# Tuning a helical minibinder against a mycobacterial STAS domain

The target was a STAS domain-containing protein from Mycobacteriaceae, and the binder was a 91-residue miniprotein.

Target sequence: MESHAMSTTSDTQAASQEPTADTVTCRTARFTTQWLRSDTAVISAHGEIDAANSQEFIEYALRHAGQINRLILDLSGVEFFGTAGFSALQTFNVRCVGERIEWALTPSSGVARILKVCDPDRTLPTYTSVDEAISAVHSQSQPLLQLVPKSR

Starting binder: NTKEERVEKMFEKLEKLKEKSKKLVDKVFEEGVSREDLIKVLNKQFDFFGARTYLIEALDNGDSKEVIKEKIKDAKEKFKELKEIVKEVLN

Here is the predicted structure of the unmutated complex.
């Protein structure tokens, strides 16, 4: 077998040989982290989130919780997201409140279908694009220095 | 090797069943059935995808033939249940 031709191609799989700094692959899903700032991360998921990996998804998304103040959950690449995926997002929301993390999510069309069914009251911070989600988590980062305190 | 050929055939079958399940669920969404019926279908699809993922893991781990056979049986059963609930809600 020729090492530099065929082996390299096989070894360099779809990742283009440049491993992302923080990527985890489950058989049916892949999770990645992109840092926008030292305290702000975009967590992206691709593939299928189901009973076999929903716990791993949450654990991955919160692996840096002590370091971050803002988190964007980019689910635009998620092709399947069952009802356990929604339950995982509810758990994620509770964890973000407890960790004081401002967060927002961007669904794929498949995830949006599930959210319509499972979250009819729109309790999760959902935005149609990653850019909107990023803006949303930053709008809470600095209170205006106006007369927010009472009667001063 | 025969074992490797059987595993590859299994992955191909699982991919076909995945695409079939997606088409069935798409049809249910297109028909505008009740929220209750949508949830029933989605729960069965979820069960099937879970069973499929566990079988993929067993194949990747090189689990025993007995474990793999059990996972195959479970995945087939969950897909059958998905087909049945789809037929029921679309009647």
């Amino acid at each position: 077998m020729e090492s530099h031709a065929m082996s390299t191609t096989s070894d360099t799989q779809a990742a283009s040989q440049e491993p992302t700094a923080d990527t985890v692959t489950c058989r049916t899903a892949r999770f990645t982290t992109q840092w926008l700032r030292s305290d702000t991360a975009v967590i992206s998921a691709h593939g299928e989130i189901d009973a076999a990996n929903s716990q791993e998804f949450i654990e991955y998304a919160l692996r840096h919780a002590g370091q971050i103040n803002r988190l964007i959950l980019d689910l635009s690449g998620v092709e399947f997201f069952g009802t356990a995926g929604f339950s995982a997002l509810q758990t994620f929301n509770v964890r973000c409140v407890g960790e004081r993390i401002e967060w927002a999510l961007t669904p794929s069309s498949g995830v949006a279908r599930i959210l319509k069914v499972c979250d009819p009251d729109r309790t999760l911070p959902t935005y149609t694009s990653v850019d909107e989600a990023i803006s949303a988590v930053h709008s809470q980062s600095q209170p205006l220095l106006q007369l927010v305190p009472k009667s001063r | 090797n025969t074992k490797e050929e059987r595993v590859e055939k299994m992955f191909e079958k699982l991919e076909k069943l995945k695409e079939k399940s997606k088409k069935l669920v798409d049809k249910v969404f297109e028909e505008g059935v009740s929220r209750e019926d949508l949830i029933k279908v989605l729960n069965k699809q979820f069960d099937f995808f879970g069973a499929r993922t566990y079988l993929i893991e067993a194949l990747d781990n090189g689990d025993s033939k007995e474990v793999i056979k059990e996972k195959i049986k479970d995945a087939k059963e969950k897909f059958k249940e998905l087909k049945e609930i789809v037929k029921e809600v679309l009647n």

The target site combined loops, which carried Arg27, Glu48, Asp50, Ala51, Ala52 and Phe80, with helical segments bearing Thr83, Ala84, Arg113, Ile114 and Val117. The binder approached it with its first two helices.

All structures and outcomes here were computed, and none was confirmed by experiment. Each mutant was built on the baseline, meaning the best design up to that point, and compared with it.

## R52H

The R52H mutant was predicted to perform on a par with the baseline. Arg52, on binder helix 2, had formed a salt bridge with the target's Glu48, whereas histidine made no steady contact. That bridge seemed dispensable, perhaps because the binder's Lys18 also paired with Glu48. With nothing gained, Arg52 stayed.

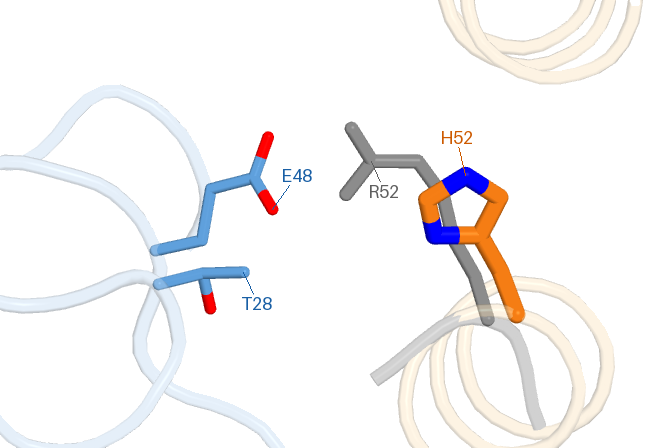
R52H near the target's Thr28 and Glu48, with the old side chain in gray, the new one in orange and target residues in blue. Here and below, any dashes link polar atoms that lie close in one sampled model; only those that persist from model to model count as bonds in the text.

## F29W, F46I and Y54D

With F29W, F46I and Y54D, the binder was expected to bind worse, and the mutant was set aside. On helix 1, Phe29 had rested against the target's Arg113 and Val117. On helix 2, Phe46 had covered the target's Asp50, Ala51, Phe80, Gly82 and Ala84, while Tyr54 lay on its Ala52. The mutant could not be placed reliably on the target, and no single replacement could be blamed.

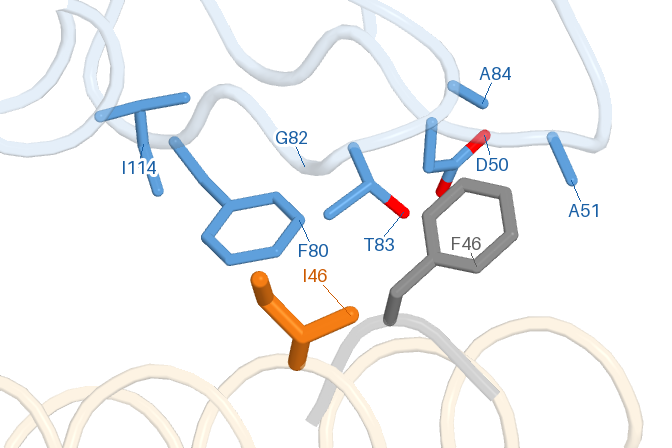
F46I among target residues including Asp50, Ala51, Phe80, Gly82 and Ala84.

## R35H

For R35H, predicted affinity declined from the baseline. Arg35, on helix 2, had hydrogen-bonded to the backbone of the target's Val117 and leaned on Val117 and Pro120. The mutant had no dependable binding orientation, possibly because histidine was too short to reach that backbone. Arg35 was retained.

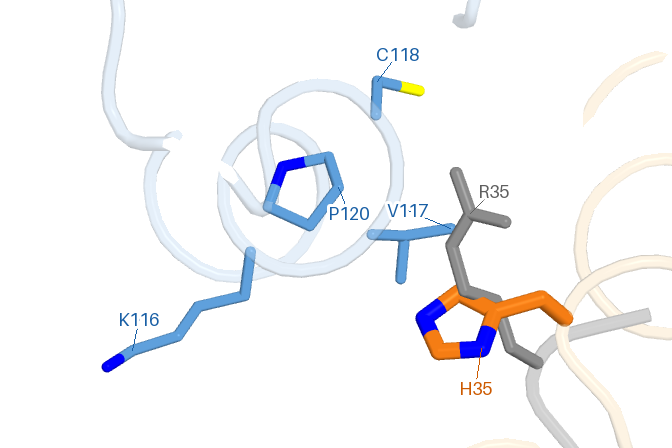
R35H beside the target's Lys116, Val117, Cys118 and Pro120.

## E57R

Given E57R, the mutant was expected to far surpass the baseline in binding. Glu57, on helix 2, had had no lasting target contact, but arginine formed a salt bridge with the target's Glu56. Reversing the charge probably turned an unhelpful acid into a partner for a nearby one. Although the binder's Arg35 stopped packing against Val117, this mutant became the baseline.

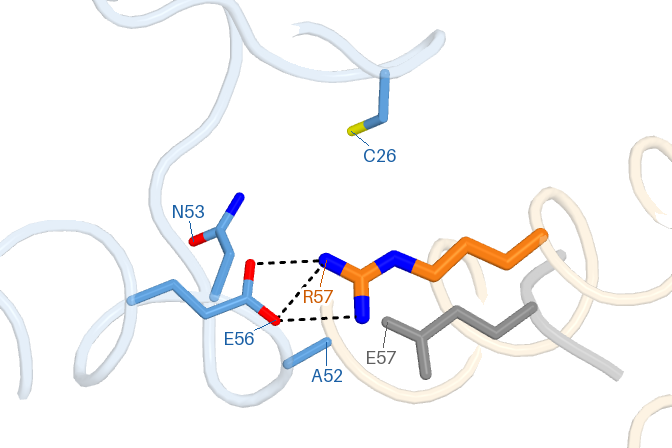
E57R with the target's Cys26, Ala52, Asn53 and Glu56.

## R35Q, L38A and G50A

In predicted binding, R35Q, L38A and G50A together were a large step backward. All lay on helix 2, where Arg35 had bonded to the backbone of the target's Val117, Leu38 had packed against that valine, and Gly50 had grazed the target's Asp50, Ala51 and Ala52. No trustworthy complex emerged. A weaker hold on Val117 or crowding from the added methyl at position 50 could have contributed. None of these replacements was kept.

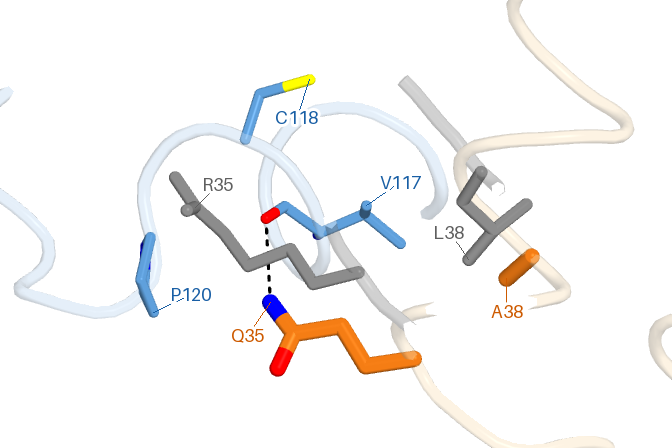
R35Q and L38A near the target's Val117, Cys118 and Pro120.

## F29L, L38Y and F49L

The mutant carrying F29L, L38Y and F49L was predicted to perform far worse than the baseline. Leu29 only brushed the target's Arg113 and lost Val117. On helix 2, Phe49 had spanned the target's Glu48, Asp50 and Phe80, but leucine reached only Phe80. Tyr38 kept Val117 and added a hydrogen bond to Arg113, and the binder's Asn43 and Phe46 gained packing. These additions apparently failed to offset the losses, so the baseline stood.

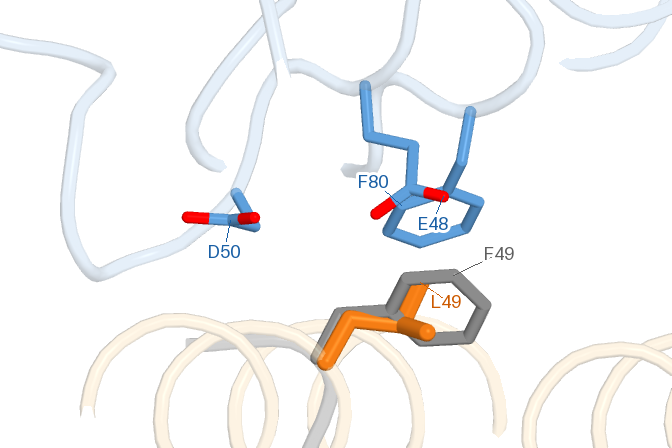
F49L facing the target's Glu48, Asp50 and Phe80.

## F29L

With F29L alone, the binder was expected to bind worse. Leucine again skimmed the target's Arg113 and missed Val117, suggesting that the broader phenylalanine ring was better at covering both. A new hydrogen bond from the binder's Thr53 to the target's Thr28 did not compensate, and Phe29 stayed. This decline was smaller than the preceding one, implying that L38Y, F49L or both had added to that loss.

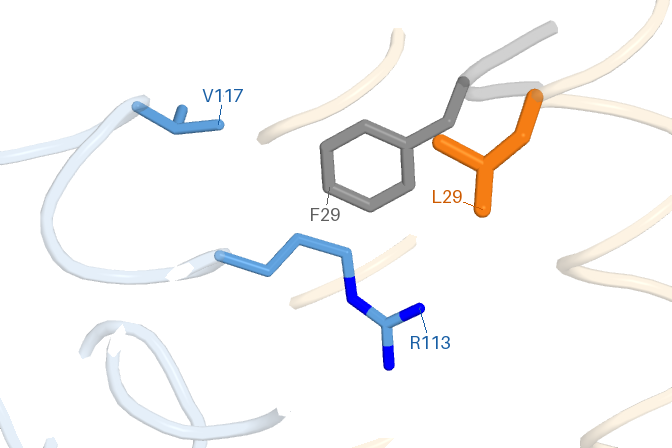
F29L next to the target's Arg113 and Val117.

## F49E

For F49E, predicted affinity fell far below the baseline. Glutamate still touched the target's Phe80, but it gave up the ring's packing on Glu48 and Asp50 and put a negative charge close to Glu48. Repulsion and lost nonpolar surface probably both counted against it, and it was discarded.

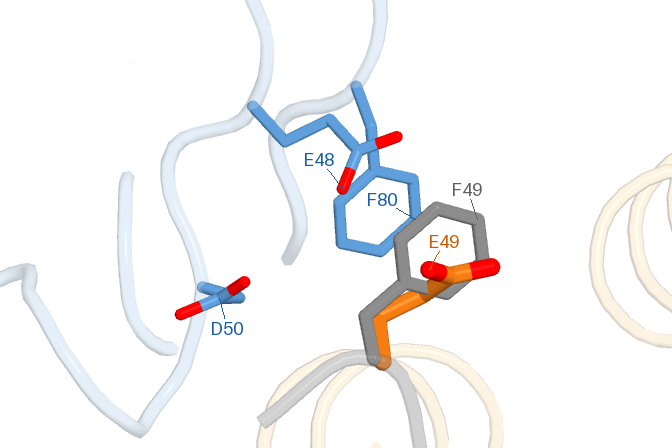
F49E alongside the target's Glu48, Asp50 and Phe80.

## I56F

Given I56F, the mutant was expected to fall short of the baseline. Ile56, on helix 2, had packed against the target's Arg27, and phenylalanine reached Thr28 as well. The binder's Arg57 gained a hydrogen bond to the backbone of the target's Ala52, while its Thr53 lost packing on Thr28. This exchange did not clearly explain the decline. Ile56 remained.

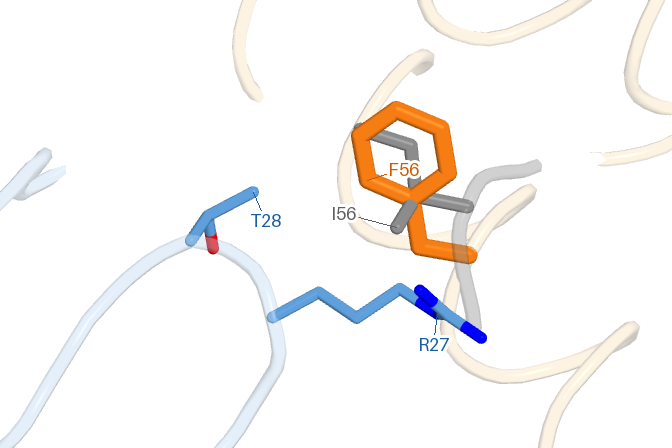
I56F against the target's Arg27 and Thr28.

## R57L

In terms of predicted binding, R57L was a major setback. Leucine could not form the salt bridge with the target's Glu56 and made only glancing contact with Arg27. This suggested that the earlier gain had come from adding a positive partner, beyond simply removing an acid. Arg57 was kept.

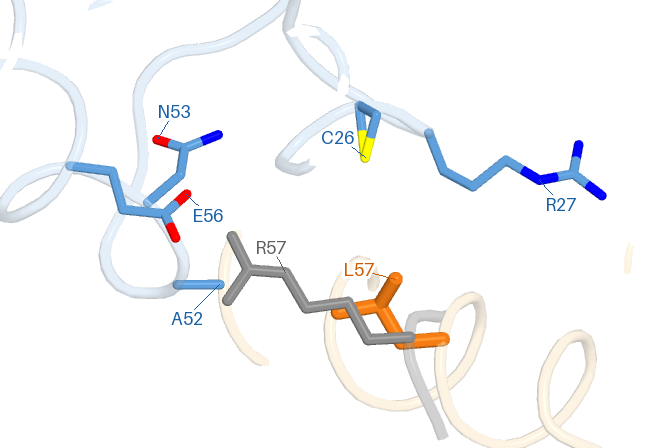
R57L near target residues including Arg27, Asn53 and Glu56.

## K18Q

The K18Q mutant was predicted to perform far worse than the baseline. Lys18, on helix 1, had formed a salt bridge with the target's Glu48, and with neutral glutamine the binder found no reliable placement. Lys18 stayed. Set beside R52H, this suggested that salt bridges to the same target residue could differ greatly in value.

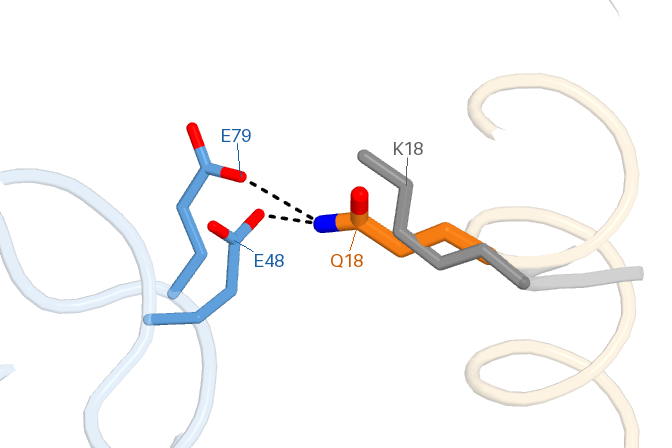
K18Q beside the target's Glu48 and Glu79.

## F29E, F49M and Y54F

With F29E, F49M and Y54F, the binder was expected to bind worse. Glu29 packed against the target's Arg113 and formed a salt bridge with it, but lost Val117. Met49 held Glu48 and Phe80 without Asp50, and Phe54 lay on Ala52 as tyrosine had. Elsewhere, the binder's Glu15 came near the like-charged Glu48, Thr53 lost packing on Thr28, and Arg57 bonded to the Ala52 backbone. Losing Val117 echoed F29L and was a plausible, though unisolated, cause. The baseline was unchanged.

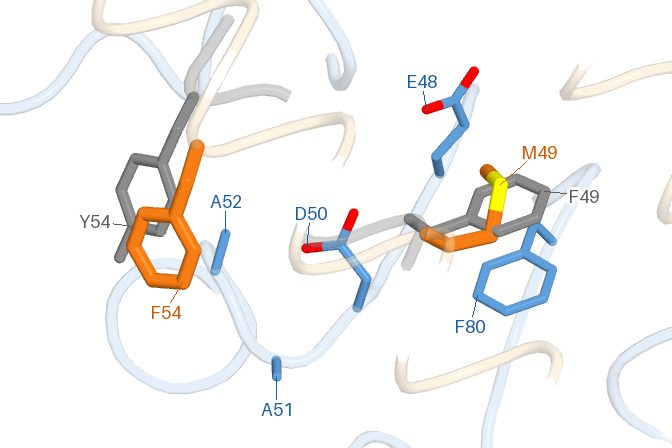
F49M and Y54F with the target's Glu48, Asp50, Ala51, Ala52 and Phe80.

## K22F and F49M

For K22F with F49M, predicted affinity improved on the baseline. Lys22, on helix 1, had paired with the target's Glu79 in the starting design but by now scarcely reached it. Phenylalanine instead packed against the target's Phe80, trading a marginal contact for an aromatic one. Met49 again touched Glu48 and Phe80, and the binder's Leu42 gained packing on Val117. Neither replacement could be credited alone, and both entered the baseline.

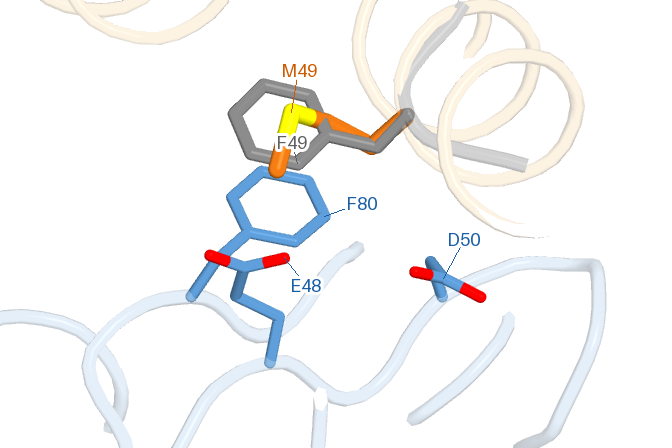
F49M in front of the target's Glu48, Asp50 and Phe80.

## F22L, V25A and R52N

Given F22L, V25A and R52N, the mutant was expected to fall far short of the baseline. The replacements removed the ring resting on the target's Phe80, shortened a helix 1 valine that had lightly touched Arg113, and took away a salt bridge to Glu48. The resulting complex was too uncertain to read. Because histidine had been tolerated at position 52, suspicion leaned toward helix 1, although asparagine need not behave like histidine. The mutant was dropped.

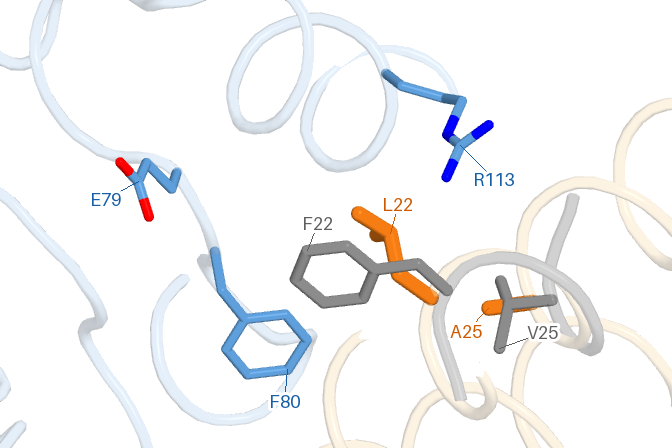
F22L and V25A, laid onto the earlier design's pose, near the target's Glu79, Phe80 and Arg113.

## F11L, F46D and Y54F

In predicted binding, F11L, F46D and Y54F together were a large improvement. Leu11, on helix 1, preserved packing on the target's Arg27, and Phe54 preserved it on Ala52. Asp46 still lay against the target's Asp50, Ala51 and Gly82, but now hydrogen-bonded to the backbone of Ala51, Thr83 and Ala84 and to the Thr83 side chain. The binder's Arg35 also regained packing on Pro120.

Thr83 and Ala84 sat at the start of a target helix, where exposed backbone NH groups typically welcome a carboxylate. That made Asp46 the likeliest contributor, although it was never tested alone. All three replacements were carried forward.

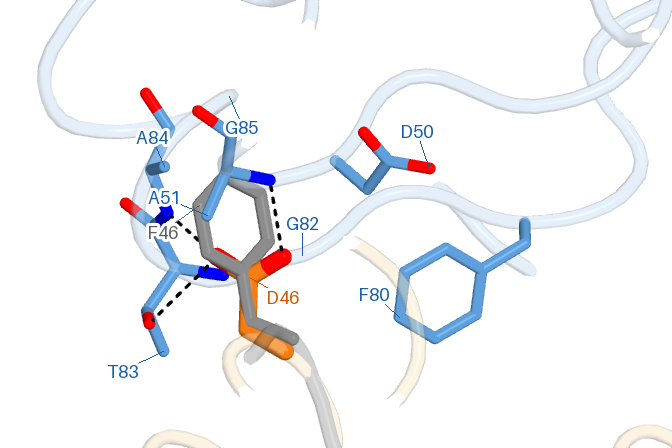
F46D among target residues including Ala51, Gly82, Thr83, Ala84 and Gly85.

## The final design

This last mutant was the best overall and was predicted to bind far better than the starting design, with a confidently modelled interface. It carried F11L, K22F, F46D, F49M, Y54F and E57R.

Final binder: NTKEERVEKMLEKLEKLKEKSFKLVDKVFEEGVSREDLIKVLNKQDDFMGARTFLIRALDNGDSKEVIKEKIKDAKEKFKELKEIVKEVLN

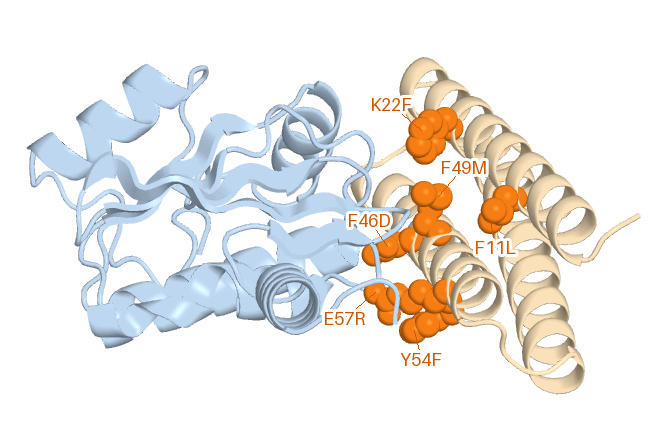
The final complex, with the target in pale blue, the binder in pale orange and side chains that differ from the start as orange spheres.

## What this target wants from a binder

The predictions favored positive side chains at binder positions 18 and 57, facing the target's Glu48 and Glu56. They also favored Arg35 for reaching the Val117 backbone and Phe29 for spanning Arg113 and Val117, with Leu38, Ile39 and Leu42 completing that nonpolar patch. The bridge from Arg52 appeared less important.

On evidence from combined replacements, the predictions favored an aromatic ring at position 22 and methionine at 49 around the target's Phe80, together with aspartate at 46 to accept hydrogen bonds near Thr83 and Ala84.

They disfavored neutralizing position 18 or 57, placing an acid at 49, giving up contact with Val117 at 29 or 35, and enlarging Ile56 to phenylalanine.